An isoleucine lies exposed in a loop of this target, an acetyltransferase from Betaproteobacteria, and side chains from two helices of a 69-residue minibinder gather around it. The binder's tail reaches farther along the surface, hydrogen bonding to the target's backbone.

The target sequence is: MPGFSVLKAAPSQATEISQLIQGLAHYFLGEASSAAAQPFLTTFEPAAIAALITAPACKYFVAMESGLLVGVCALKDRKHIYHLFVAPEAQGRGVARALWEYARADAELDGATGSFTVNSSLHAVPVYERLGFHAIDSVQERNGVRFVPMASVR

The starting binder is: MSEVERQIDELMREIRKFGPSPVQDEFVRGLPRKSRREKEQVRDLLRTQLKFLERKASGKDEHYGYPAQ

Predicted structure:
């Protein structure tokens, strides 16, 4: 049995979620303090996370282990992975897969069909490939942040 | 030519209007030998690629352009 469980995020977790994501930001930024990336970085502030958790178009999930937050997944519009982040000490234990599978199942129960998409950091492309995603364009750059657009189909 | 193959041909023509797409060649590699299910998967990936290119060209995907881990 995995030592973690997946469930819907509560708005009260917004600060914890923000702290997890901001601790991982270096994986998808070149220089840690790029001013060009500020529109991207503001999307991880606690108020922005709380808004996502309560937004009707967004489903936000957490992975919890022994009362500690170990991962998050946000699925927008029942199609787009907006967030998928796993704490470094929890990586390699199937947390990303469990988060994604929970989010996909929730969306499919709510009528989602067709493809799912993500804008992967360059570092995470192999993770998404193992989850069944394929690159649908070459590396892109926006506001100093590089990513690979990817899709998964049935 | 099957219906799924006609759909793929049309999608490829539309995608090419945005310029070369090197990932497109990976999707269509060996297409005549693929099963119907595999051809449907290629079609669905091309549909997703086309929507991405259309949104990028129009600027409507700004909020979806940021990476996940």
């Amino acid at each position: 049995m995995p030592g973690f469980s997946v469930l819907k995020a509560a708005p009260s977790q917004a600060t914890e979620i923000s702290q997890l994501i901001q601790g991982l930001a270096h994986y998808f930024l070149g220089e840690a303090s790029s001013a060009a990336a500020q529109p991207f970085l503001t999307t991880f502030e606690p108020a922005a996370i709380a808004a996502l958790i309560t937004a009707p178009a967004c489903k936000y999930f957490v992975a919890m282990e022994s009362g500690l937050l170990v991962g998050v997944c946000a699925l927008k519009d029942r199609k787009h992975i907006y967030h998928l982040f796993v704490a470094p000490e929890a990586q390699g234990r199937g947390v990303a897969r469990a988060l994604w599978e929970y989010a996909r199942a929730d969306a499919e129960l709510d009528g989602a069909t067709g493809s799912f998409t993500v804008n992967s950091s360059l570092h995470a492309v192999p993770v998404y490939e193992r989850l069944g995603f394929h690159a649908i364009d070459s590396v892109q750059e926006r506001n100093g942040v590089r990513f690979v657009p990817m899709a998964s189909v049935r | 030519m099957s219906e799924v193959e006609r759909q793929i041909d049309e999608l490829m023509r539309e995608i090419r209007k945005f310029g070369p797409s090197p990932v497109q060649d990976e999707f269509v590699r060996g297409l005549p030998r693929k099963s119907r299910r595999e051809k449907e998967q290629v079609r669905d990936l091309l549909r997703t690629q086309l929507k991405f290119l259309e949104r990028k060209a129009s600027g409507k995907d700004e909020h979806y352009g940021y990476p996940a881990q």

That isoleucine is target I136. All structures here are computed, and the effect of each swap is inferred from a prediction of the interface, not measured. Swaps are made in the working design, the best binder so far.

What happens with V23->M, in the binder's second helix? The design ranks far worse. V23 rests against target I136 and D137, whereas the methionine version cannot be placed on the target with confidence. The longer side chain may not fit where the compact valine does, though there are no reliable new contacts to confirm this.

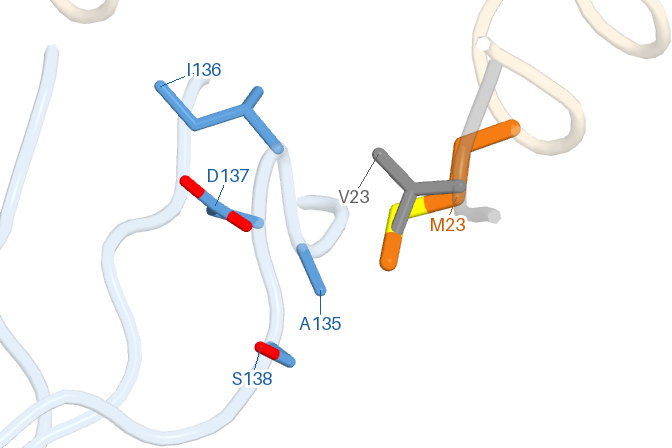
V23->M beside target I136 and D137, with the old side chain gray, the new one orange and target residues blue. Here and below, any dashes link polar atoms that lie close in one sampled model; some don't hold up in repeat predictions, and the text doesn't count them.

How does the pair L45->V/F52->G fare in the third helix? The predicted effect is strongly negative. Binder L45 lies against target H134, A151 and V153, and binder F52 covers I136, D137 and P149; after the swaps, no dependable arrangement emerges. Both remove nonpolar surface, and glycine can also loosen a helix, but their shares of the loss cannot be separated.

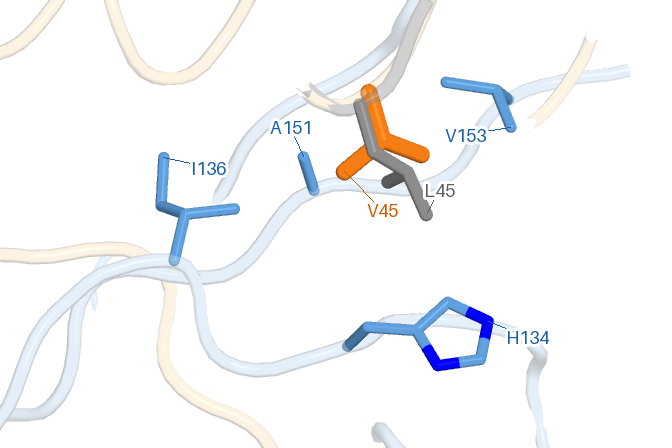
L45->V, laid onto the earlier design's pose, among target H134, I136, A151 and V153.

What about T48->N, in the same helix? It underperforms badly in silico. T48 hydrogen bonds to target S115 and sits against S115 and A151, while the asparagine design has no trustworthy placement. An amide reaches farther than threonine's hydroxyl and may be hard to accommodate here. The starting sequence remains the working design.

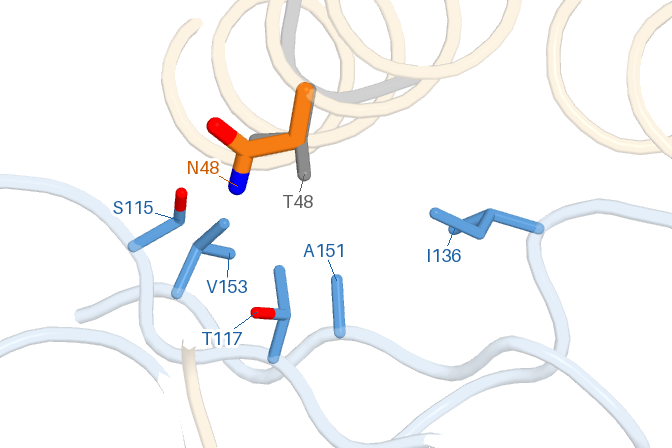
T48->N, laid onto the earlier design's pose, near target S115, I136 and A151.

And T48->A, at the same position? This design ranks better and becomes the working design. The hydrogen bond to target S115 is gone, and alanine only grazes S115, I136 and A151. A small side chain that favors helices may let the neighboring binder residues settle against the target, which could be worth more than the lost bond.

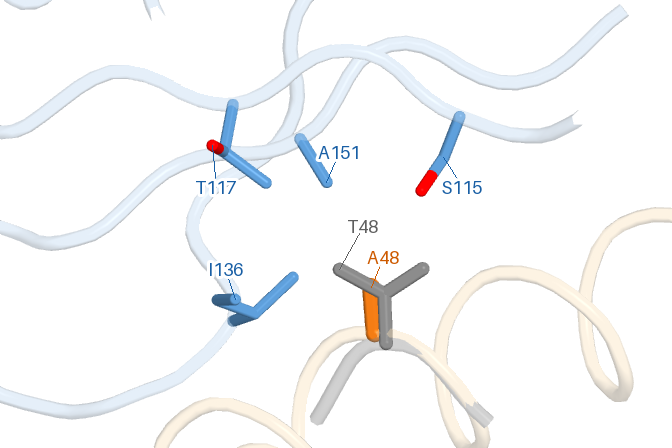
T48->A with target S115, T117, I136 and A151.

What does F52->M do, one turn along the helix? The design is predicted to bind worse, so F52 stays. In the working design its ring touches target D137, Q140, F147 and P149. Methionine keeps D137 and P149 and meets I136, but loses Q140 and F147. A broad, rigid ring probably covers this patch better than a flexible chain.

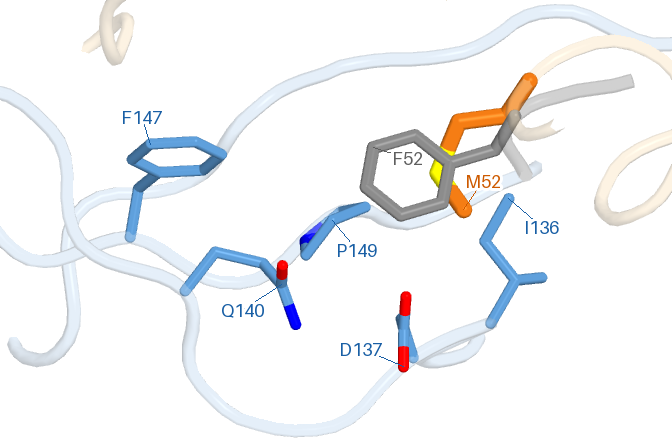
F52->M among target I136, D137, Q140, F147 and P149.

Where does H63->D, in the fourth helix, leave the design? It outperforms the working design in silico, and D63 is carried forward. Histidine leans on target K76; with aspartate, that contact becomes a hydrogen bond involving the backbone, and binder Y64 gains a backbone hydrogen bond to target H80. The benefit may come from how this stretch of chain sits.

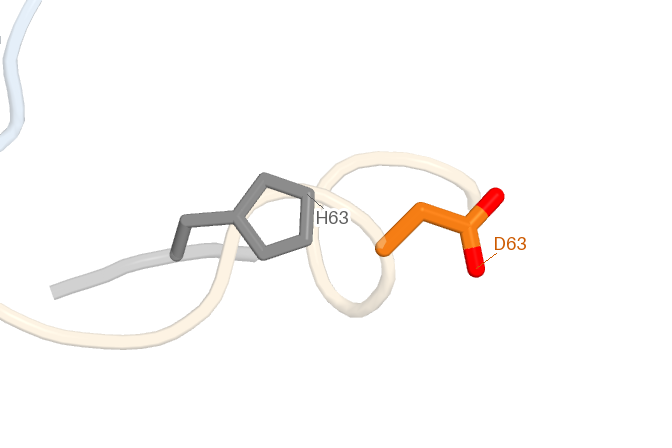
H63->D, with the old binder laid onto the new pose and no target residue close enough to draw.

What follows from reversing a charge in the third helix, with K51->E? The predicted effect is positive. K51 puts a positive charge close to target K79, whereas glutamate forms a salt bridge with that lysine. Turning repulsion into attraction is the likely explanation, and E51 joins the working design.

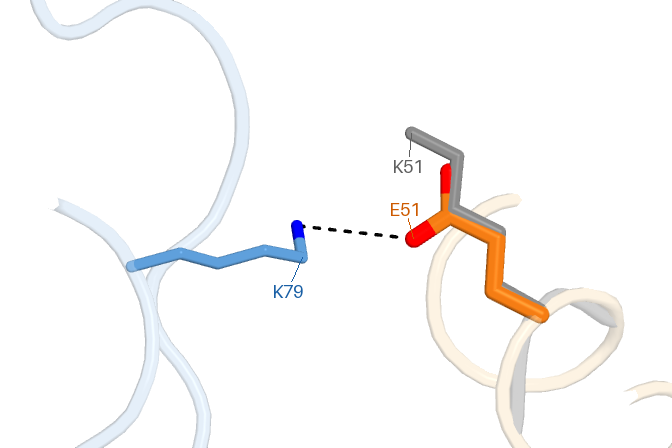
K51->E beside target K79.

How does A48->Q compare? It ranks worse, and alanine is kept. Where alanine only brushes the surface, glutamine hydrogen bonds to target K79 and presses against A151, so the added contacts alone do not explain the loss. Taken with threonine and asparagine, the result suggests that larger, polar side chains are a burden at this spot.

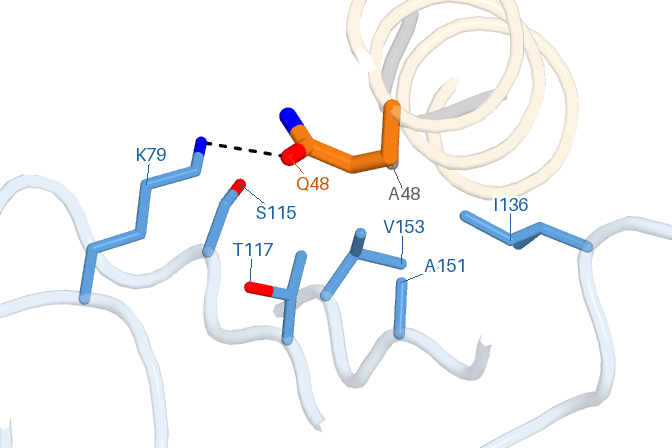
A48->Q near target K79, S115, I136 and A151.

Does lengthening an acid, with D63->E, make a difference? The ranking is about the same, and D63 stays. The backbone hydrogen bond to target K76 gives way to faint contact with K76 and Y82, which suggests that this particular bond is dispensable.

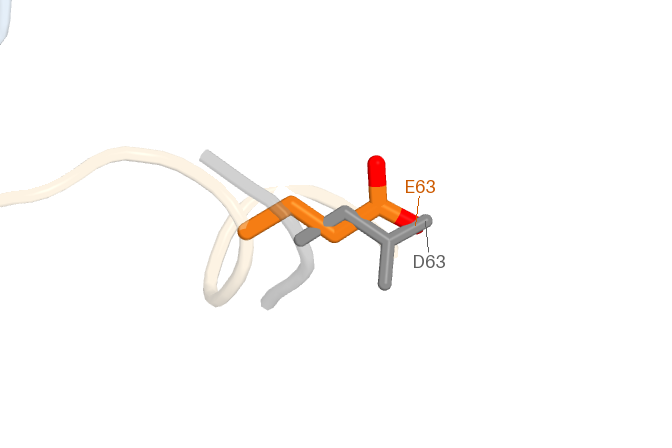
D63->E, with no target residue near enough to be shown.

What of the opposite charge there, D63->R? The predicted effect is roughly neutral, and the swap is not kept. Arginine trades the bond to target K76 for a backbone hydrogen bond and contact with H80, while binder Y64 loses its hydrogen bond to target D77. Since both acids and arginine fare alike, the earlier gain may owe more to removing histidine than to adding negative charge.

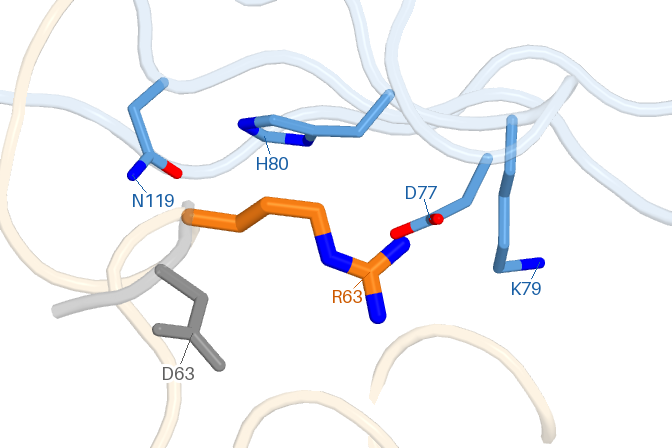
D63->R with target D77, K79, H80 and N119.

How does an aromatic ring do in the third helix, with L45->F? The design is predicted to bind far worse, so leucine remains. Phenylalanine still meets target H134 and A151, but exchanges V153 for I136, and binder F27 loses its own contact with I136. The larger ring appears to displace a neighbor and disturb how the two helices share that isoleucine.

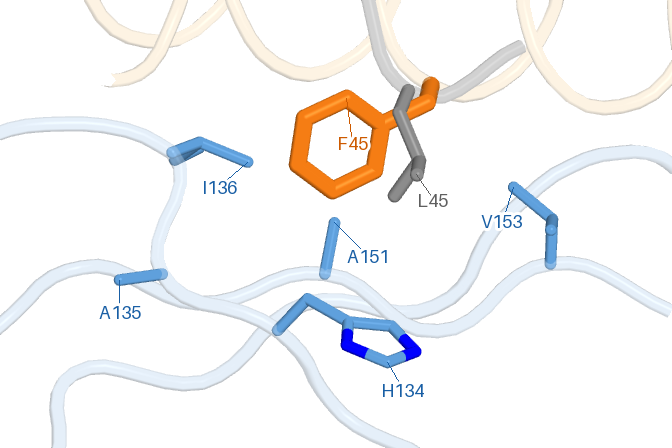
L45->F among target H134, I136, A151 and V153.

What does Q69->R do at the tip of the binder's tail? It ranks about level with the working design, which keeps Q69. Glutamine hydrogen bonds with the backbone of target L84 and V86 and lies against F85, while arginine touches V127 instead. The contacts do not explain why so much rearrangement matters so little.

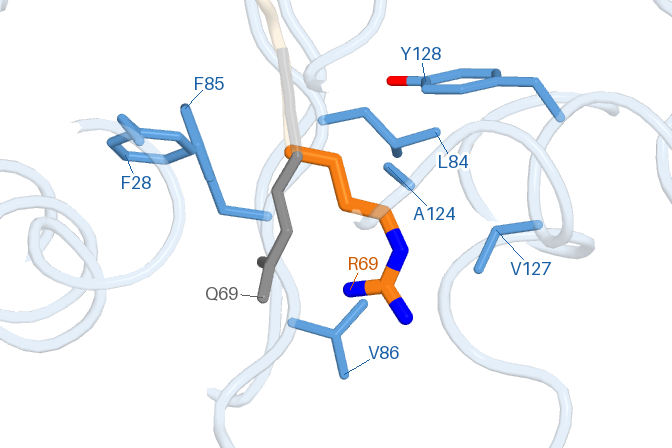
Q69->R near target L84, F85, V86 and V127.

What comes of Q49->K/Y66->L, one swap in the third helix and one in the tail? The pair ranks better, and both enter the working design. K49 retains glutamine's contact with target I136, adding a hydrogen bond to its backbone and a salt bridge with D137. Y66 touches only target F40 in the preceding design, whereas L66 also reaches R142, V145 and F147. Binder R37 regains a hydrogen bond to the backbone of target R154 as well. Charge pairing and wider nonpolar contact are both plausible causes, but neither swap is tested alone.

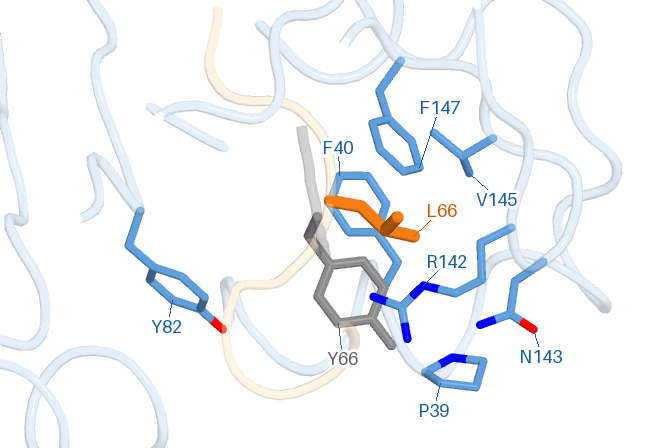
Y66->L among target F40, R142, V145 and F147.

Does it matter which base sits late in the third helix, as in K56->R? The predicted effect is negligible, and K56 stays. Lysine and arginine each hydrogen bond to target Q140, so either long, positively charged donor seems to serve.

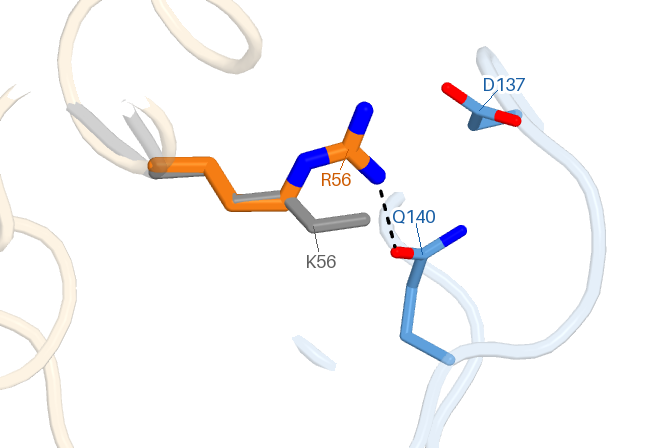
K56->R beside target D137 and Q140.

What happens when L66->A shortens a side chain in the tail? The design performs about equally in silico, and leucine is retained. Alanine gives up target F40, R142, V145 and F147 and touches F44 instead. Leucine's wider contacts therefore look optional, which hints, without proving it, that K49 matters in the earlier pair.

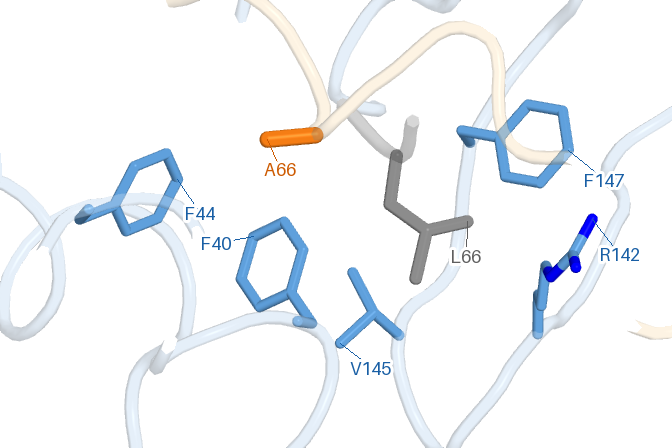
L66->A with target F40, F44, R142, V145 and F147.

How about L53->F/Q69->K, in the third helix and at the tail's tip? This design underperforms in silico, and neither swap is kept. L53 scarcely reaches target D137, while phenylalanine lies against it. K69 loses glutamine's hold on target L84, F85 and V86 and finds no stable partner. The cost could come from a ring crowding the charged D137, from a loosened tail, or from both.

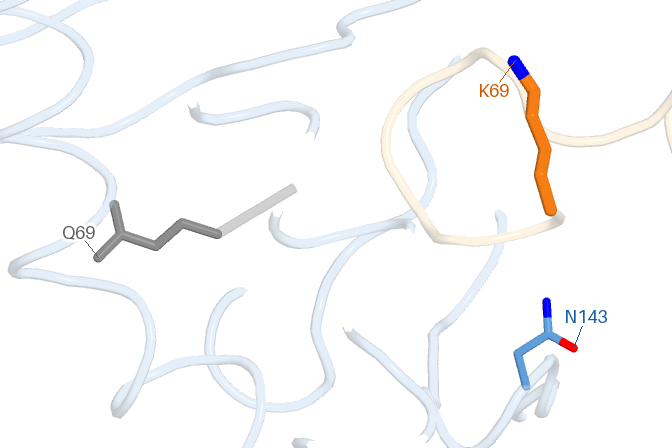
Q69->K, with the old binder laid onto the new pose, near target N143.

And what does L66->P do, next to binder P67? The ranking is essentially unchanged, so L66 stays. Proline keeps target F40 and adds F44 but leaves R142, V145 and F147, and binder D61 no longer rests against target R142. As with alanine, this position seems to tolerate quite different shapes.

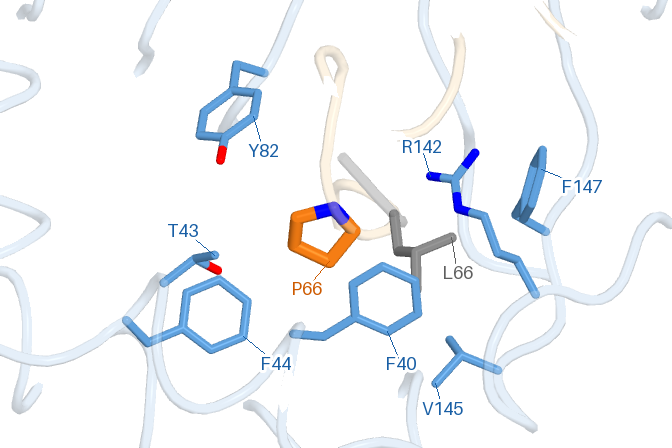
L66->P near target F40, F44, R142 and F147.

The best design overall carries T48->A/Q49->K/K51->E/H63->D/Y66->L. It ranks far better than the start, and its interface is predicted with confidence.

Its sequence is: MSEVERQIDELMREIRKFGPSPVQDEFVRGLPRKSRREKEQVRDLLRAKLEFLERKASGKDEDYGLPAQ

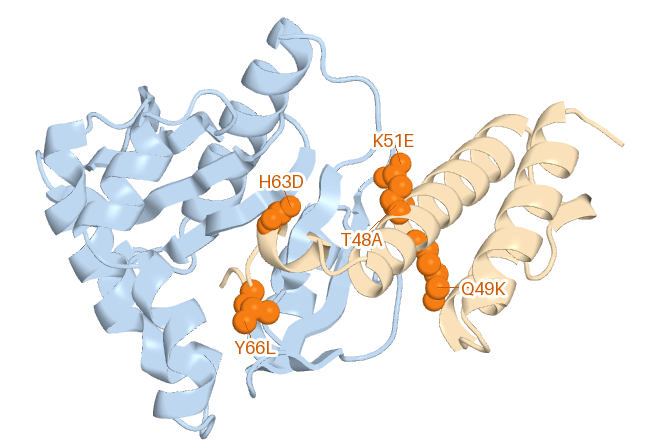
The whole final complex, with the target pale blue, the binder pale orange and side chains that differ from the start as orange spheres.

So what does this target want from a binder? The predictions favor closely fitted nonpolar side chains over target I136 and the nearby P149, A151 and V153. On the binder, that means a compact valine at 23, leucine at 45 and an aromatic ring at 52, with F27 alongside and a small alanine at 48. Around this core they favor complementary charges: binder E51 opposite target K79 and, less certainly, binder K49 opposite target D137. Either lysine or arginine at binder position 56 can reach target Q140.

Farther along, binder D61 pairs with target R142, binder Y64 meets target D77 and H80, binder P67 lies on a nonpolar patch, and binder A68 bonds backbone to backbone with target N119 and S121, though no swap tests these residues. Binder position 63 accepts either charge, 66 accepts leucine, alanine or proline, and 69 accepts glutamine or arginine. The predictions disfavor extra bulk at binder positions 23, 45 and 48, loss of the ring at 52, histidine at 63, and a positive charge facing target K79.